The target is a histidine kinase from Pseudomonadota.

Target sequence: MNSMHSEVIEQASEAVLFADANEIIKIWNKKAELVFGYTSEEAIGRPLAIIIPDRFLSRHQDGYKGVMKTGVTAYDDEVLSVPAKRNDGSTISIEFSVSIIREKGEILGVLAIIRDTTGKWHKTKKT

Starting minibinder sequence: SEEEEMMEDARQQAFDKYRKHKRLLKENEGGDPELEKRLKAAIGAVEVKFWLVVGEPIAKALQ

All structures and binding effects described here are computed, and only experiments could confirm them.

## Mutant 1: position 54

In this binder, phenylalanine in place of Val54 is predicted to boost binding, and the mutant becomes the parent, the design on which further replacements are made and judged. Both side chains, on the binder's second helix, only graze target Arg59, so direct contacts do not explain the gain.

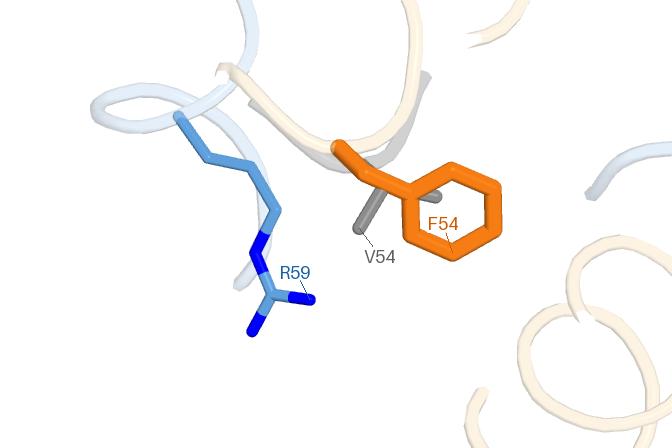
Phenylalanine (orange) in place of binder Val54 (gray), with target Arg59 in blue. In every panel, a dashed line is a polar contact in that particular model; the description keeps to bonds found in a majority of the models.

## Mutant 2: position 48

With leucine in place of Val48, the binder is predicted to bind about as strongly as before, and the parent stays. This second-helix valine nestles among target Val67, Ala74, Val98 and Ile100. Leucine keeps all but Ala74, which suggests that this nonpolar patch accepts a larger aliphatic side chain without rewarding it.

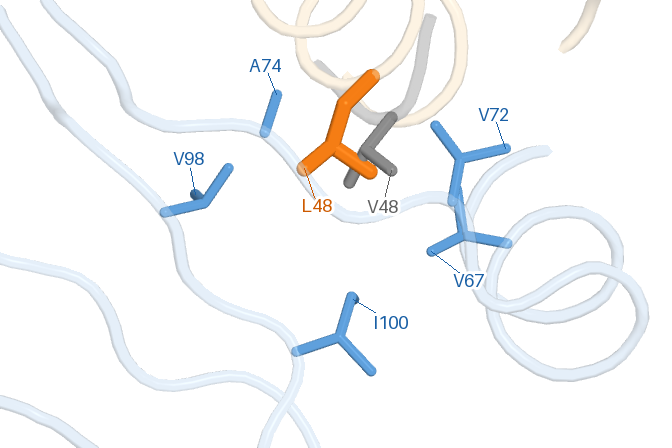
Leucine in place of binder Val48, with target Val67, Ala74, Val98 and Ile100.

## Mutant 3: position 54

The mutant with leucine in place of Phe54 looks like a step backward in predicted binding, so phenylalanine stays. Leucine also just brushes target Arg59. Phenylalanine has now outperformed two aliphatic residues, hinting that its size or aromatic ring matters, although the contacts do not show why.

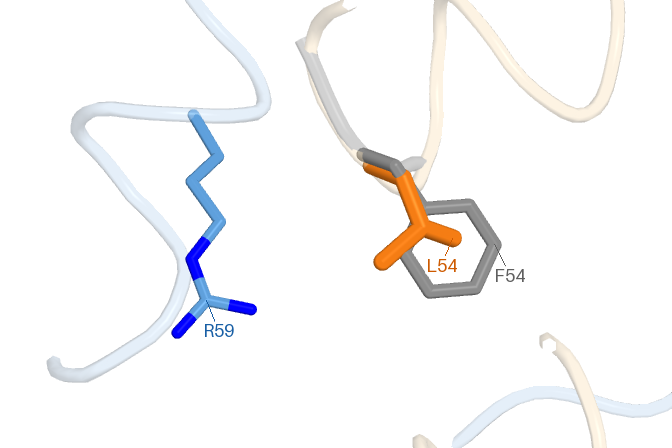
Leucine in place of binder Phe54, with target Arg59.

## Mutant 4: positions 5 and 44

With valine in place of Glu5 and leucine in place of Gly44, computed target engagement is comparable to the parent's, and neither is kept. On the first helix, valine rests against target Trp121 as glutamate does. On the second, leucine turns glycine's marginal approach to target Val72 into real packing, but binder Val48 loses target Val98 and Ile100. Gains and losses may cancel, though the two replacements cannot be judged separately.

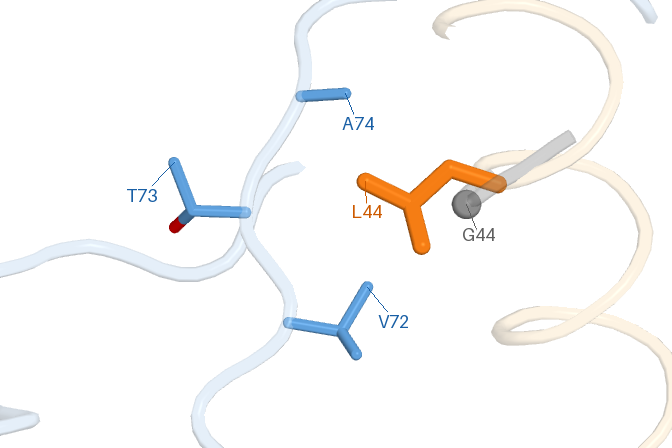
Leucine in place of binder Gly44, with target Val72, Thr73 and Ala74.

## Mutant 5: position 52

If histidine in place of Leu52 is tested, it is expected to come out behind the parent, so leucine stays. This second-helix leucine lies against target Tyr64 and Val67, while its backbone hydrogen-bonds to target His60. Histidine touches His60 and Tyr64 but loses both Val67 and the hydrogen bond. A flat, polar ring probably sits poorly in this largely nonpolar site.

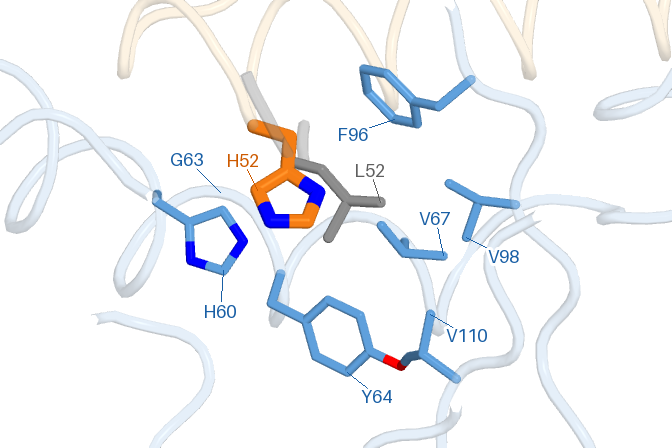
Histidine in place of binder Leu52, with target His60, Tyr64, Val67 and their neighbors.

## Mutant 6: position 47

In this binder, alanine in place of Glu47 leaves predicted binding essentially unaltered and is not adopted. The glutamate, on the second helix, only skims target Val72, and alanine makes no lasting contact. There seems to be little here to lose by shortening the side chain.

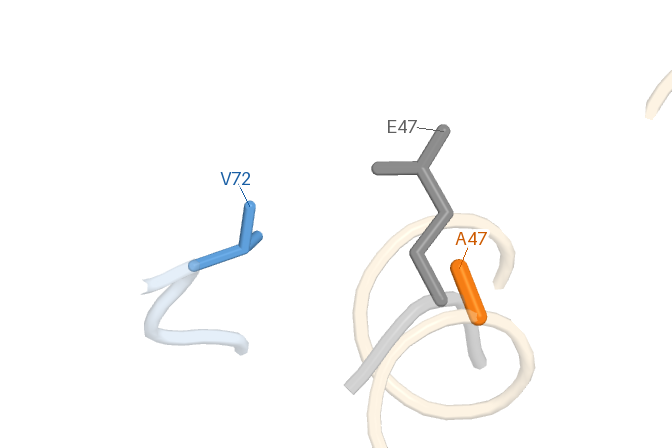
Alanine in place of binder Glu47, with target Val72.

## Mutant 7: position 3

With phenylalanine in place of Glu3, the binder is predicted to bind more weakly, and the parent stands. Near the start of the first helix, glutamate forms a salt bridge with target Arg55, hydrogen-bonds to target Thr91 and leans on target Pro53 and Phe56. Phenylalanine touches target Pro53, Arg55, Phe56 and Pro83 but can make neither polar bond. Packing alone apparently does not repay that loss.

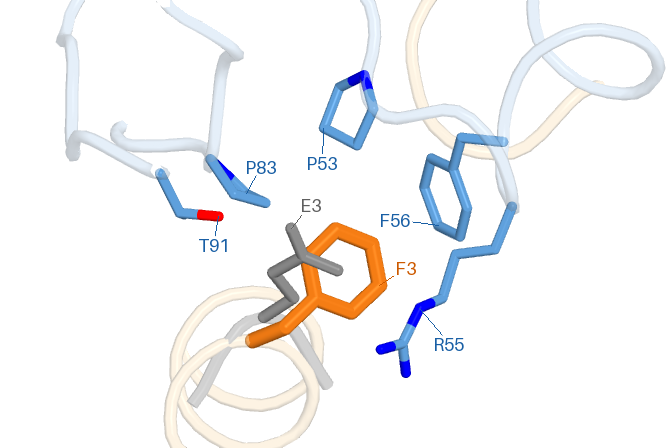
Phenylalanine in place of binder Glu3, with target Pro53, Arg55, Phe56, Pro83 and Thr91.

## Mutant 8: positions 17 and 51

The mutant with leucine in place of Lys17 and glutamine in place of Trp51 looks like an improvement in predicted binding, and both replacements pass into the parent. On the first helix, lysine's salt bridge to target Glu78 and hydrogen bond to the backbone of target Val79 give way to glancing contacts. On the second, glutamine covers target Gly63, Gly66 and Val67 just as tryptophan does.

These local changes do not explain the gain, and neither replacement can take the credit alone. Elsewhere, binder Met6 picks up target Ile92, and the hydrogen bond to target Trp121 moves from binder Glu2 to Asp9, so a small shift in seating may contribute.

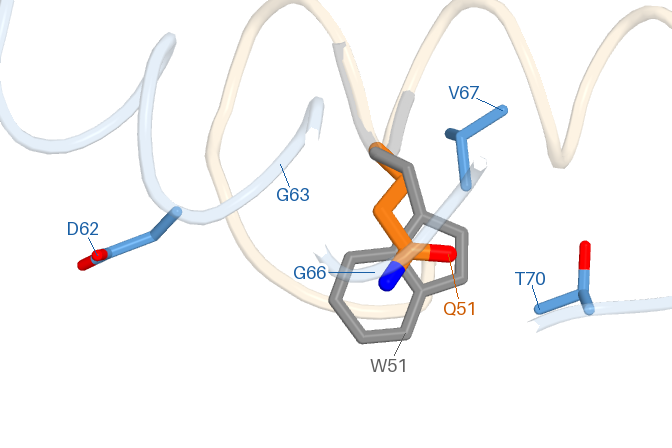
Glutamine in place of binder Trp51, with target Asp62, Gly63, Gly66, Val67 and Thr70.

## Mutant 9: position 3

Tryptophan in place of Glu3 reduces computed target engagement relative to the parent and is dropped. The indole lies against target Arg55, Phe56 and Pro83, but the Arg55 salt bridge and the hydrogen bond to target Thr91 disappear. Two aromatic residues now give the same result, strengthening the inference that the carboxylate matters.

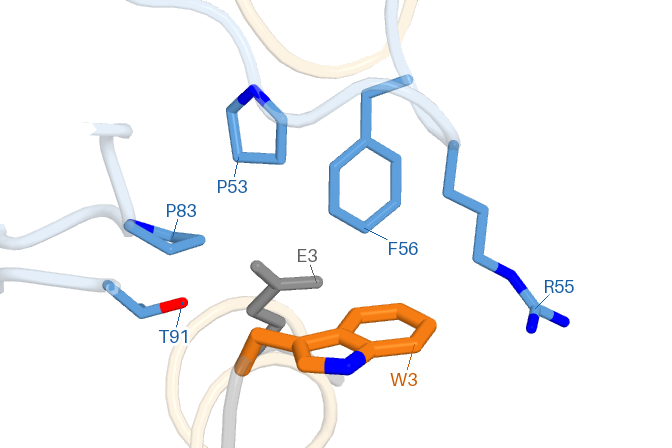
Tryptophan in place of binder Glu3, with target Arg55, Phe56, Pro83 and Thr91.

## Mutant 10: position 53

If tested, tryptophan in place of Val53 is expected to trail the parent, so valine remains. From the second helix, valine meets target Val82 and Phe96. Tryptophan keeps both, reaches target Ile52 and hydrogen-bonds to the backbone of target Pro83. The added contacts do not account for a decline; perhaps fitting so large a ring strains the interface.

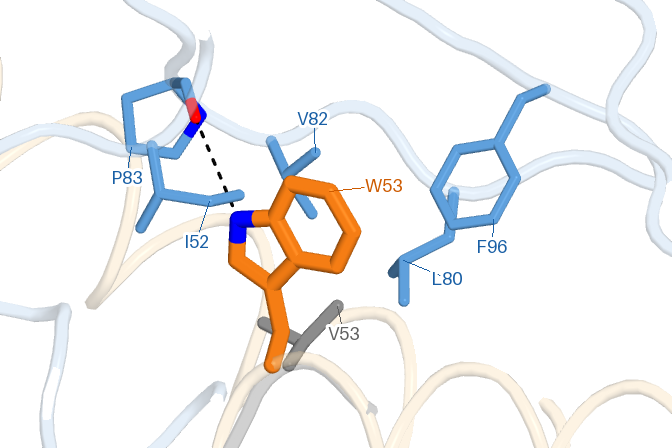
Tryptophan in place of binder Val53, with target Ile52, Val82, Pro83 and Phe96.

## Mutant 11: positions 7 and 54

In this binder, tyrosine in place of Met7 together with tryptophan in place of Phe54 makes little difference to predicted binding, and neither is carried forward. Tyrosine, on the first helix, retains methionine's contacts with target Phe56 and Pro83 and adds Pro53. Tryptophan reaches target Phe56, whereas phenylalanine merely grazes Arg59. Meanwhile, binder Val53 loses target Val82 and Phe96, so the larger rings may simply trade old packing for new.

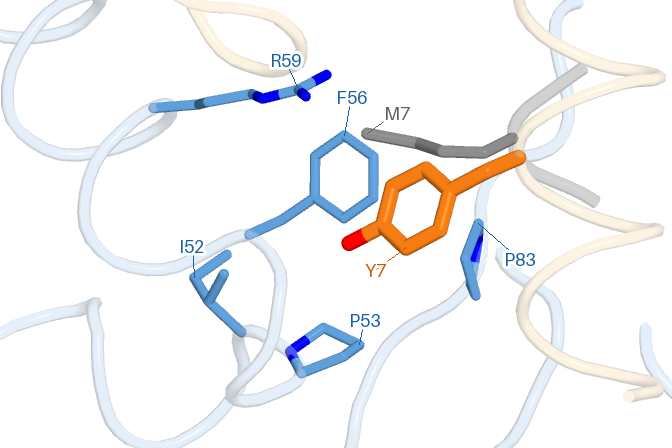
Tyrosine in place of binder Met7, with target Pro53, Phe56, Pro83 and nearby residues.

## Mutant 12: position 52

With methionine in place of Leu52, the binder is predicted to hold the target about as strongly as before, and the parent is unchanged. Methionine preserves the backbone hydrogen bond to target His60 and the contacts with target Tyr64 and Val67. It also extends to target Val110, with no evident benefit.

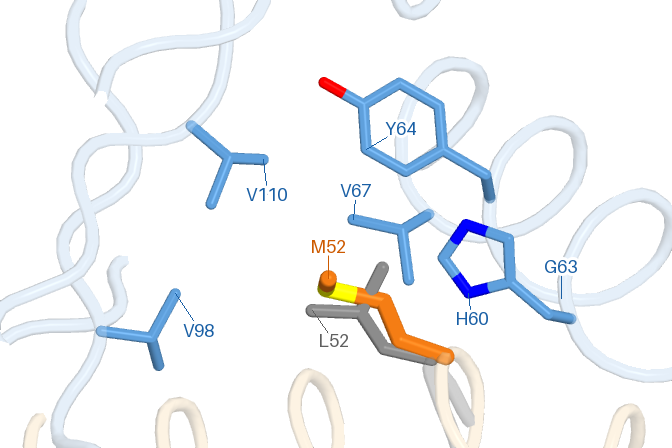
Methionine in place of binder Leu52, with target His60, Tyr64, Val67 and Val110.

## Mutant 13: position 49

The mutant with methionine in place of Lys49 looks like a large improvement in predicted binding and becomes the parent. The lysine, on the second helix, forms a salt bridge with target Asp76 and a hydrogen bond to the backbone of target Glu78, yet it lies among the target's nonpolar Leu80, Phe96 and Val98. Methionine gives up both polar bonds, keeps those nonpolar neighbors and also settles against target Glu78 and Val79.

Burying a charge means stripping away its water, a cost that a salt bridge does not always recover. Methionine probably gains by filling much the same space without that penalty.

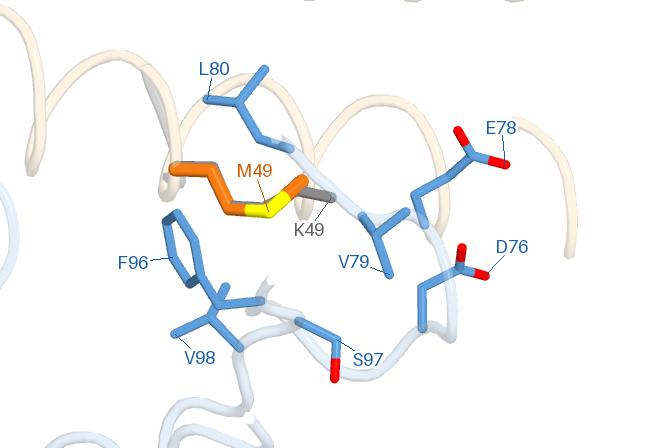
Methionine in place of binder Lys49, with target Asp76, Glu78, Val79, Leu80, Phe96 and Val98.

## Mutant 14: position 48

Isoleucine in place of Val48 leaves computed target engagement comparable to the parent's, so valine is retained. Isoleucine still contacts target Val67, Ala74, Val98 and Ile100, but not Val72, which valine touches in this parent. As with leucine, the extra carbon appears tolerated but unnecessary.

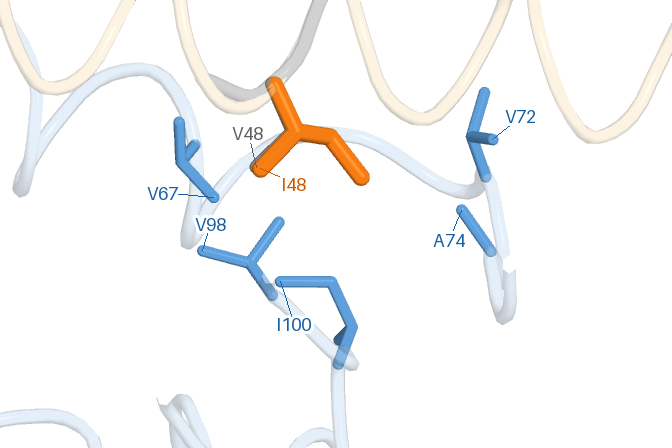
Isoleucine in place of binder Val48, with target Val67, Val72, Ala74, Val98 and Ile100.

## Mutant 15: position 52

If methionine in place of Leu52 is tested in the binder that now carries Met49, it is expected to fall behind the parent, and leucine again stays. Methionine still reaches target Tyr64 and Val110, but this time loses target Val67 and the backbone hydrogen bond to target His60. Histidine loses the same two interactions and also fares worse, which suggests that they matter. A replacement that is neutral in one parent can be costly once its neighbor changes.

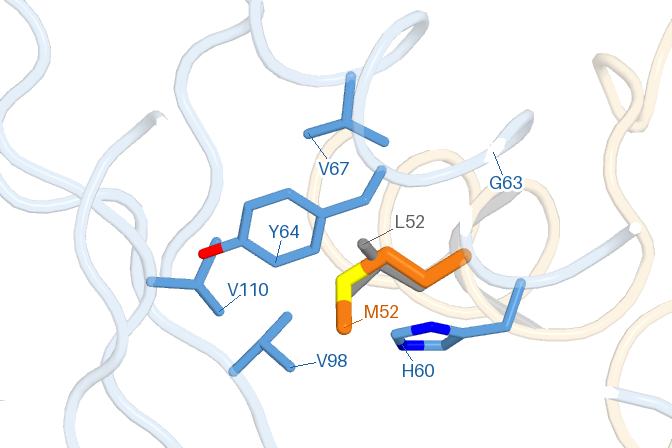
Methionine in place of binder Leu52, shown among target His60, Tyr64, Val67 and Val110.

## Mutant 16: position 4

In this binder, phenylalanine in place of Glu4 does not appreciably alter predicted binding and is not kept. The first-helix glutamate forms a salt bridge with target Arg55, whereas phenylalanine only brushes target Arg55 and Phe56. This bridge seems dispensable, perhaps because binder Glu3 already pairs with the same arginine.

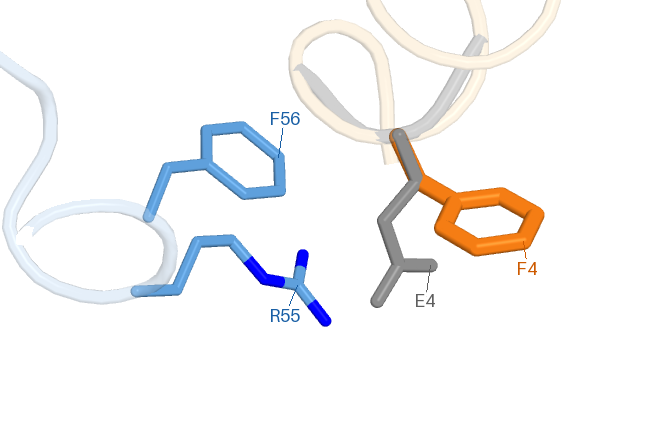
Phenylalanine in place of binder Glu4, with target Arg55 and Phe56.

## What the target wants from a binder

The best design is mutant 13, which is predicted to bind far better than the starting binder, with a confidently modelled interface. It carries leucine in place of Lys17, methionine in place of Lys49, glutamine in place of Trp51 and phenylalanine in place of Val54.

Final sequence: SEEEEMMEDARQQAFDLYRKHKRLLKENEGGDPELEKRLKAAIGAVEVMFQLVFGEPIAKALQ

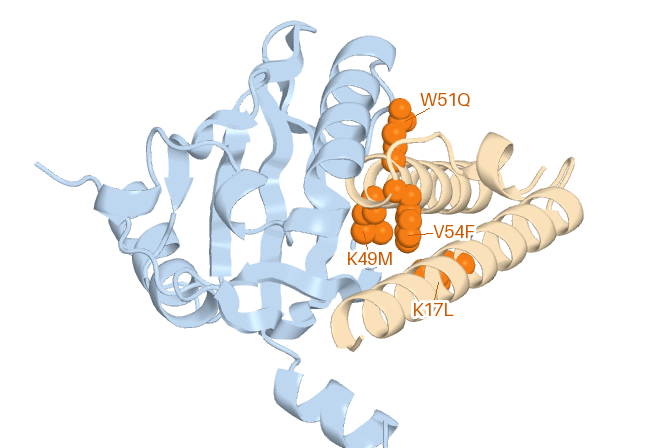
The final complex, with the target in pale blue, the binder in pale orange and the side chains that differ from the start as orange spheres.

The predictions favor a core of medium-sized nonpolar side chains on the binder's second helix. Met49 is the clearest case, facing target Leu80, Phe96 and Val98. Binder position 48 accepts valine, leucine or isoleucine, position 52 is most dependable as leucine, with its backbone bonded to target His60, and position 53 prefers valine to tryptophan. At the edge, position 54 favors phenylalanine over valine or leucine, while binder Leu17 and Gln51 are supported only as a pair.

On the first helix, the predictions favor glutamate at position 3, bonded to target Arg55 and Thr91. Binder Met6 and Met7 supply modelled packing around target Pro83, whereas binder Glu4 and Glu47 can each be replaced at little predicted cost. The choices to avoid are lysine at 49, histidine at 52, methionine at 52 alongside Met49, tryptophan at 53 and aromatic rings at 3.